User: The target is the flagellar motor protein MotB from Bacteroidota.

Target sequence: MQDTKLLFFFFLTGSMFTLQAQKMNAPSSQADKPIDIIKVYEMVVAEGYESSQIFETLATENFYLSNFEEAKKWFEKLFALNPNPEPLAYYRYAKSLEALKDLEKANQYLALYNSKLNK

Starting binder: MTLDETVAEVARKHSDRVDRIDAATARQRVRQLDEKGALDDEANFARNMSVFPPEFVRDLFRAIRAR

A model of the two together, with the target as the first chain:
């Protein structure tokens, strides 16, 4: 007879006795309240500030979060403002396009990125 | 003095290292920390403001505490 309820009960009871001094799993590591960096810079842009550094930051942060539609938007704003961005911006833009299934444009920007590596 | 005005005042004192976009960015970060009830923890403030020059961050925290 396989009794999964009895097995869970024994593990749970044993763990509770050995962990009673550890206090009710209240996390003491909840002290940090991290900033939403994307929201910060979106609000700065909404106030009328435009800079290639802000657009690059918004694009890169969204890229690392796999928010590829948003990353694409901010890279395009970056390129409109700064026609000679850091080469990694072209690479990340291309990878964002690839994730969005725009493969022809992605390949164009990968080629552009590769052309910048030797400069 | 409001929180925004405090940020603006300290940013003006550090204008050689904190430009207008940096000041606007700092204001928004401080507003988020205020919304989260997190302006009273110096270590958390410094971590969330580490992109700015350390002297500016220290003076800003002190000015926020003094208001």
């Amino acid at each position: 007879m396989q009794d999964t309820k009895l097995l869970f009960f024994f593990f749970l009871t044993g763990s509770m006795f050995t962990l009673q001094a550890q206090k009710m799993n209240a996390p003491s590591s909840q002290a940090d309240k991290p900033i939403d960096i994307i929201k910060v810079y979106e609000m700065v842009v909404a106030e009328g500030y435009e800079s290639s550094q802000i657009f690059e930051t918004l694009a890169t942060e969204n890229f690392y979060l796999s928010n590829f539609e948003e990353a694409k938007k901010w890279f395009e704003k970056l390129f409109a403002l700064n026609p000679n961005p850091e080469p990694l911006a072209y690479y990340r833009y291309a990878k964002s396009l690839e994730a969005l299934k725009d493969l022809e444009k992605a390949n164009q920007y990968l080629a552009l990125y590769n052309s910048k590596l030797n400069k | 003095m409001t929180l925004d005005e405090t940020v603006a005042e300290v940013a003006r004192k550090h204008s050689d290292r904190v430009d207008r976009i940096d000041a606007a960015t700092a204001r928004q970060r401080v507003r988020q920390l205020d919304e989260k009830g997190a302006l009273d923890d110096e270590a958390n403030f410094a971590r969330n403001m580490s992109v700015f020059p350390p002297e500016f961050v220290r003076d800003l925290f002190r000015a926020i505490r003094a208001r």

All structures and binding changes here are computed predictions, not experimental observations.

How does a design with I21H, R27S and R31Y fare against the starting binder?

Expert: It is predicted to fare worse. In the binder's second helix, Ile21 packs against target Tyr49 and Ile54, Arg27 forms a salt bridge with target Glu47, and Arg31 grazes that glutamate. The variant has no reliable pose, and the three effects cannot be separated.

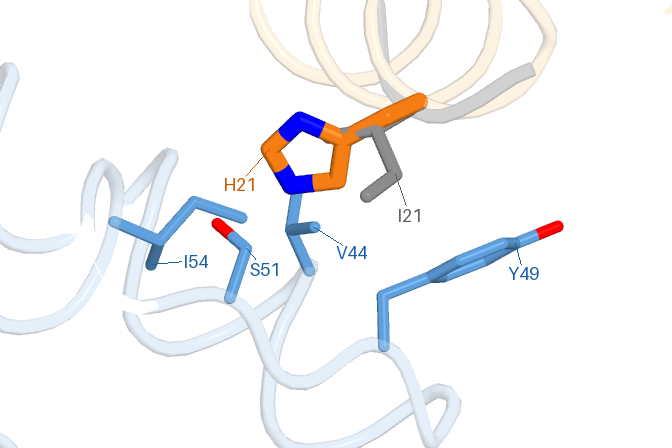
I21H near target Val44, Tyr49, Ser51 and Ile54, with the old side chain gray, the new one orange and target residues blue. Dashes in these pictures mark polar contacts in a single prediction; the text goes by what most predictions agree on, which may be fewer bonds.

User: What does N48H do to binding strength?

Expert: Predicted binding weakens. Asn48, in the binder's third helix, rests against target Ile35. A histidine ring may be too bulky there, though no dependable pose shows this.

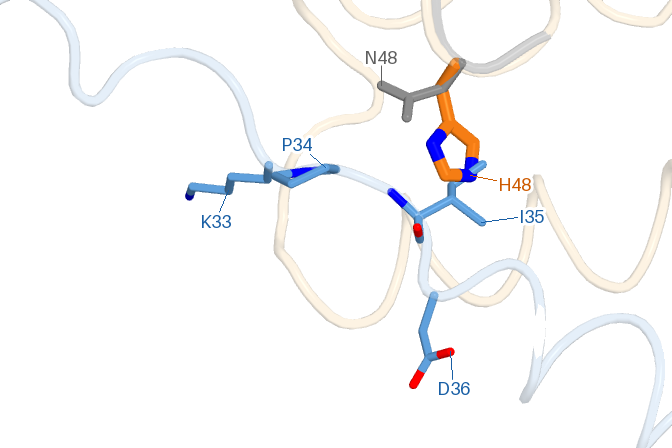
N48H beside target Lys33, Pro34, Ile35 and Asp36.

User: Do R12E, Q28Y and V51I together gain affinity?

Expert: Yes, predicted affinity improves, and this becomes the parent sequence. Like Gln28, binder Tyr28 touches target Val40 and Met43 and hydrogen-bonds to Glu47, but it also packs against Val44 and Glu47. A ring with a polar tip plausibly suits this greasy patch with an acidic edge. Binder position 12 has no steady contact either way, and Ile51 newly brushes target Tyr41. No substitution can take sole credit.

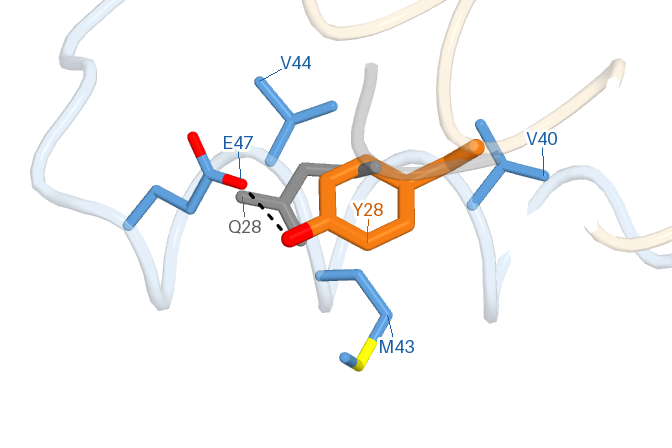
Q28Y among target Val40, Met43, Val44 and Glu47.

User: How does Y28H with K36L compare with the new parent sequence?

Expert: It does worse in the prediction, with no trustworthy pose. Histidine may cover less of the patch beneath binder Tyr28. Binder Lys36, which skims the target around Lys33 and Pro34, changes too, so the cause is uncertain.

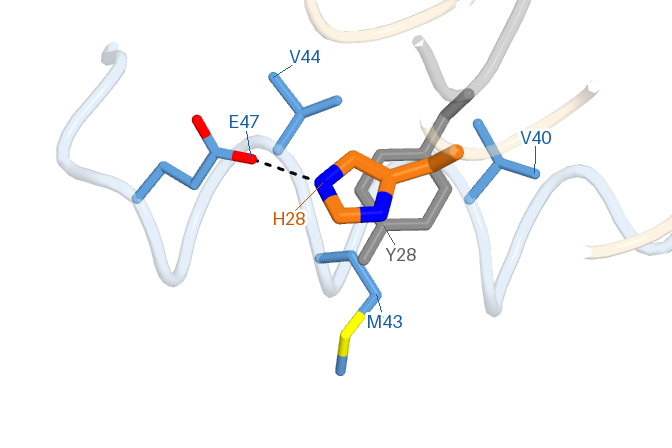
Y28H with target Val40, Met43, Val44 and Glu47.

User: What is the impact of Y28K with K36Q?

Expert: Computed binding strength drops sharply. Lysine could in principle pair with target Glu47, but it lacks the flat packing surface of binder Tyr28. With the pose unresolved and binder Lys36 also replaced, that explanation is tentative.

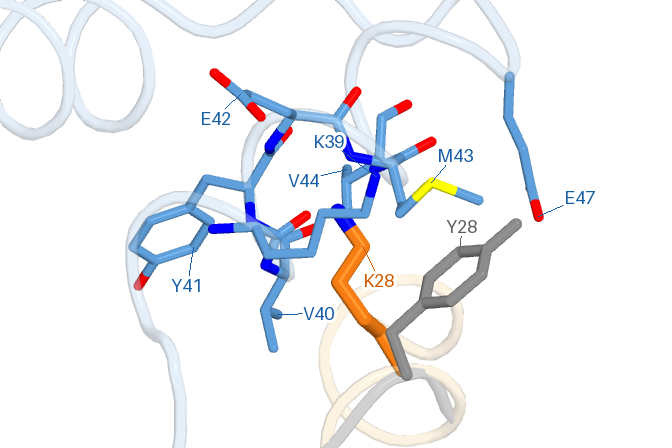
Y28K near the target stretch from Lys39 to Val44, and Glu47.

User: Is R27S alone a gain-of-affinity substitution?

Expert: No, it greatly reduces predicted affinity and leaves no convincing pose. Serine is short and uncharged, so it cannot replace the salt bridge from binder Arg27 to target Glu47. That pairing appears to be an anchor.

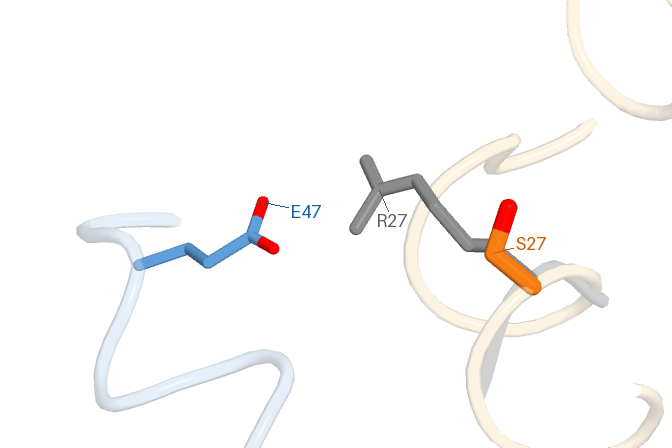
R27S opposite target Glu47.

User: How does the design with T25S and K36I fare?

Expert: It is predicted to fare far better, and both substitutions carry forward. Binder Thr25 packs on target Tyr41, whereas Ser25 only grazes Val40, Tyr41 and Val44. Binder Ile36 turns lysine's glancing contacts into packing against target Lys33, perhaps helped by removing a like charge. Elsewhere, binder Arg29 gains a hydrogen bond to target Tyr41, Ala38 packs on target Lys33, and Asn44 bonds to that lysine's backbone. The gain belongs to the pair.

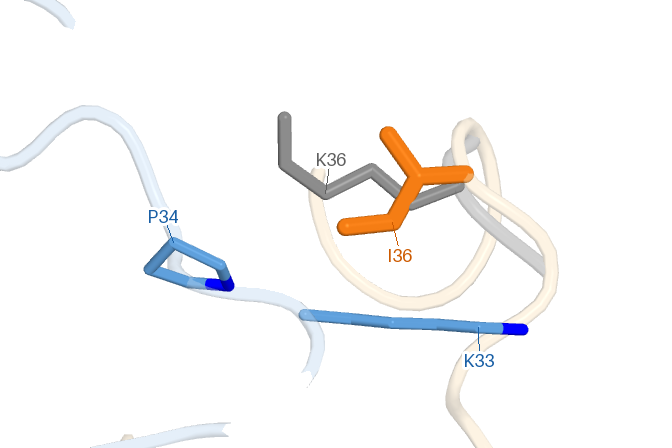
K36I beside target Lys33 and Pro34.

User: How do Y28H and A38F affect binding?

Expert: Modelled binding becomes much weaker, and the pose is uncertain. The design gives up binder Tyr28 and puts a large ring in the loop where binder Ala38 sits against target Lys33. Lost packing, crowding or both could be responsible.

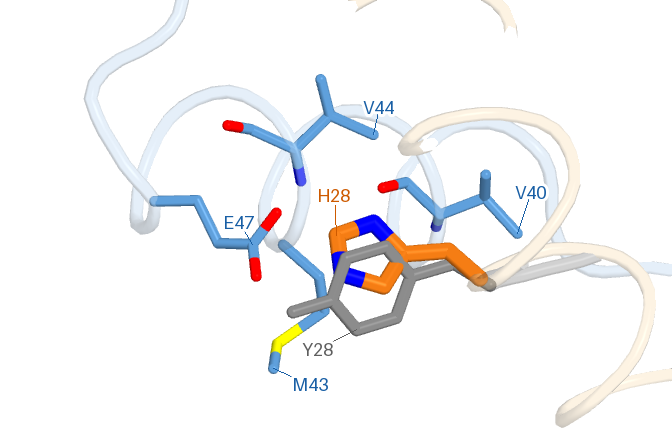
Y28H facing target Val40, Met43, Val44 and Glu47.

User: Does Q32L raise affinity?

Expert: Yes, affinity is expected to rise, making this the parent sequence. Binder Gln32 touches target Ile35, Asp36 and Val40 and hydrogen-bonds to the Asp36 backbone. Leu32 keeps Ile35 and packs against Lys39 and Met43 instead. That nonpolar contact seems to outweigh losing both the hydrogen bond and binder Tyr28's packing on target Glu47.

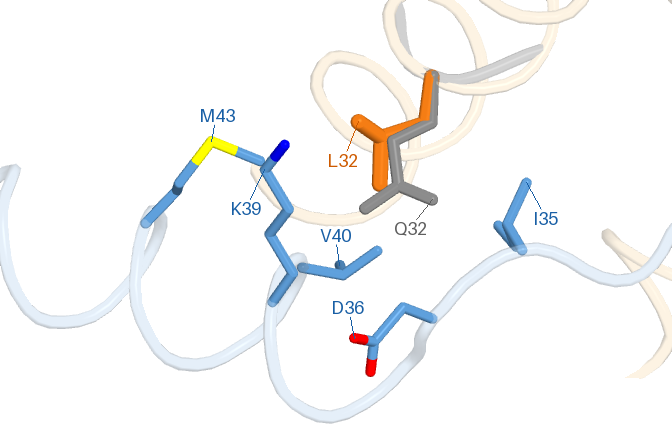
Q32L among target Ile35, Asp36, Lys39, Val40 and Met43.

User: How does R29Q with L32N compare?

Expert: It fares far worse in the prediction, without a credible pose. Binder Arg29 lies against target Ile35 and Val40 and hydrogen-bonds to Tyr41. Glutamine shortens that reach, while asparagine removes the nonpolar surface of binder Leu32. Either could hurt.

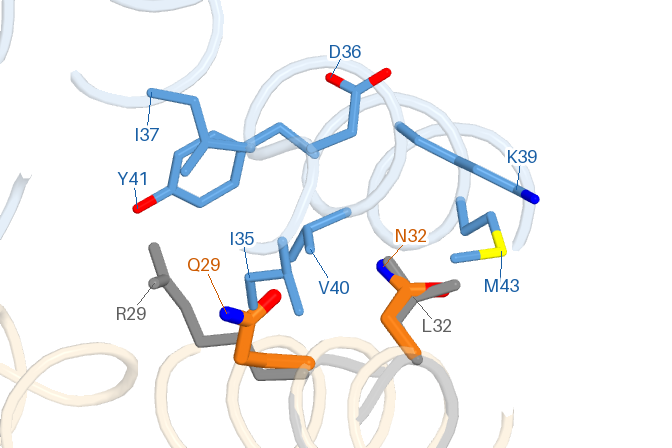
R29Q and L32N near target Ile35, Asp36, Ile37, Lys39, Val40, Tyr41 and Met43.

User: What effect does I36L have on binding strength?

Expert: Predicted strength is about unchanged, so the parent sequence keeps Ile36. Both side chains pack on target Lys33, and binder Leu36 adds a hydrogen bond through its backbone without a clear benefit. Either branched hydrophobic residue seems to serve.

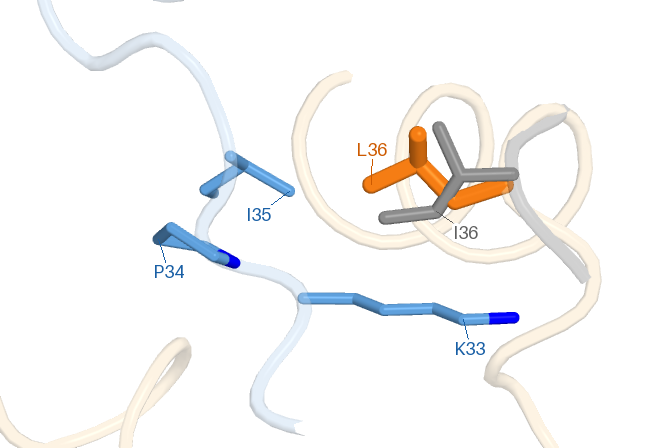
I36L next to target Lys33, Pro34 and Ile35.

User: Does R47H improve affinity?

Expert: No, computed affinity falls steeply. Arg47, in the binder's third helix, packs on target Ala31. His47 makes no lasting contact and the binder shifts, suggesting that arginine's length helps hold this edge of the interface.

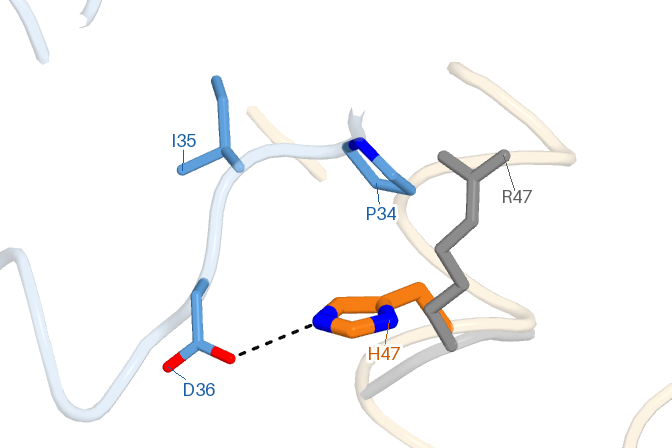
R47H with target Pro34, Ile35 and Asp36.

User: How does R29S fare against the parent sequence?

Expert: It is predicted to do much worse. Binder Ser29 only brushes target Ile35 and Val40, and arginine's hydrogen bond to target Tyr41 disappears. The pose moves, and binder Ala38 and Asn44 lose hold of target Lys33, so Arg29 probably steadies contacts beyond its own.

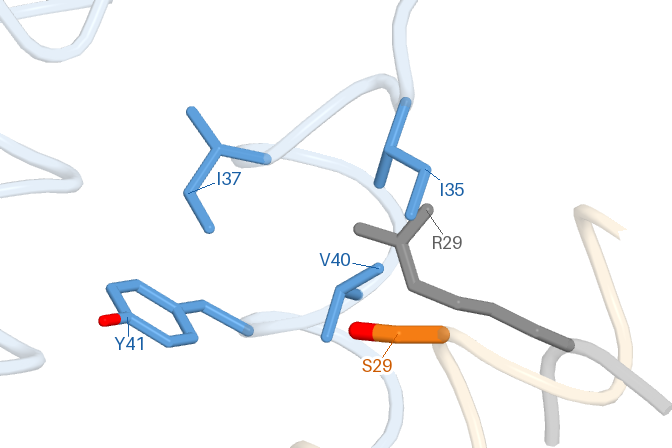
R29S near target Ile35, Ile37, Val40 and Tyr41.

User: What does L32E do to binding?

Expert: Modelled binding strengthens, and the substitution is kept. Binder Glu32 still packs on target Ile35 and Lys39, trades Met43 for Val40, and adds a salt bridge to Lys39. Binder Glu35 now pairs with that lysine too, and Ile21 picks up target Ser51. The charge pairing likely outweighs the packing that binder Ala24 loses on target Val44 and Arg29 loses on Val40.

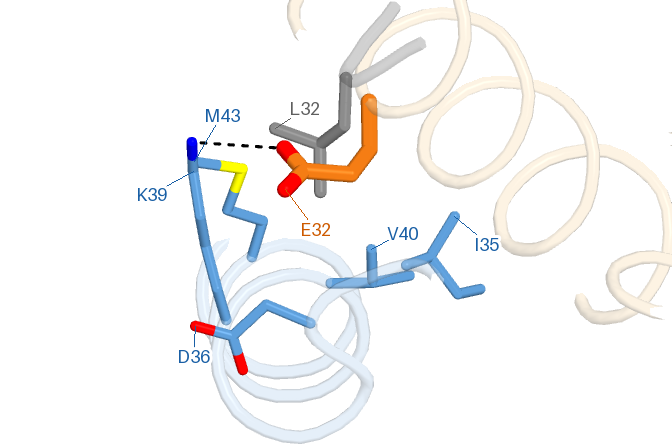
L32E among target Ile35, Asp36, Lys39, Val40 and Met43.

User: Is R29S with N44S an affinity gain?

Expert: No, predicted affinity is greatly reduced. Binder Ser29 keeps target Ile35 but loses Tyr41. Binder Asn44 packs on target Lys33 and hydrogen-bonds to the backbone of Asp32 and Lys33, whereas Ser44 makes no stable contact. Binder Glu32 and Ile21 also lose packing, although Ala24 regains target Val44. Since R29S is already costly alone, the share of N44S is unclear.

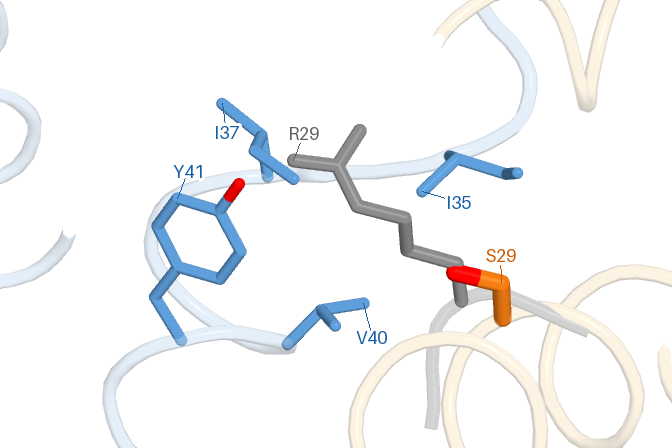
R29S with target Ile35, Ile37, Val40 and Tyr41.

User: How does R29Q fare on its own?

Expert: It fares far worse in the model, with no reliable pose. Glutamine can form hydrogen bonds but, like serine, is shorter than arginine and uncharged. It presumably cannot match the way binder Arg29 lies across target Ile35 and Tyr41 while bonding to the tyrosine.

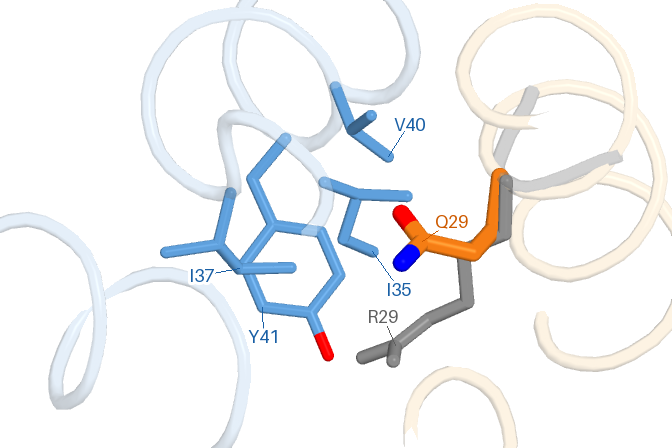
R29Q beside target Ile35, Ile37, Val40 and Tyr41.

User: Which design is best overall, and what does this target want from a binder?

Expert: The best carries R12E, T25S, Q28Y, Q32E, K36I and V51I. It is predicted to bind far better than the start, with a confidently modelled interface.

Its sequence is: MTLDETVAEVAEKHSDRVDRIDAASARYRVRELDEIGALDDEANFARNMSIFPPEFVRDLFRAIRAR

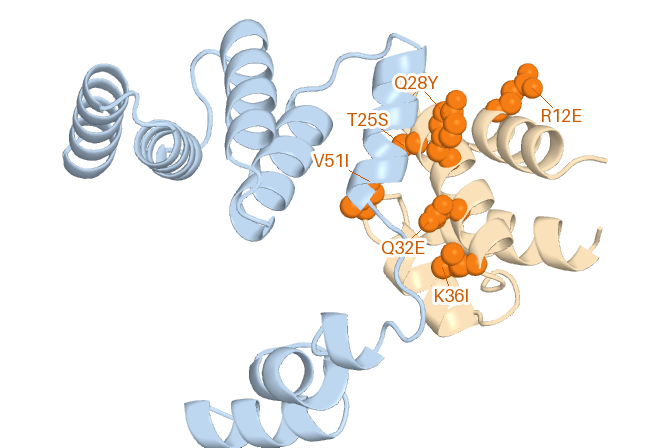
The whole final complex, with the target pale blue, the binder pale orange and side chains that differ from the start as orange spheres.

The predictions favor a binder whose second helix combines nonpolar packing with matched charges. Binder Arg27 pairs with target Glu47, and Arg29 spans target Ile35 and Tyr41. At binder position 32, leucine beats glutamine, and glutamate does better still, joining binder Glu35 around target Lys39. Binder Tyr28 covers target Met43 and Val44 and bonds to Glu47, while isoleucine or leucine at binder position 36 suits target Lys33, though both Tyr28 and Ile36 arrive alongside other changes. Binder Ile21 and Ala24 rest on target Tyr49.

From the third helix, binder Asn44, Arg47 and Asn48 hydrogen-bond to the target backbone at points between Pro27 and Ile35. The predictions argue against shortening binder Arg27, Arg29 or Arg47, and against histidine at position 48. Histidine or lysine at 28, phenylalanine at 38 and serine at 44 also look unfavorable, but appear only in combinations.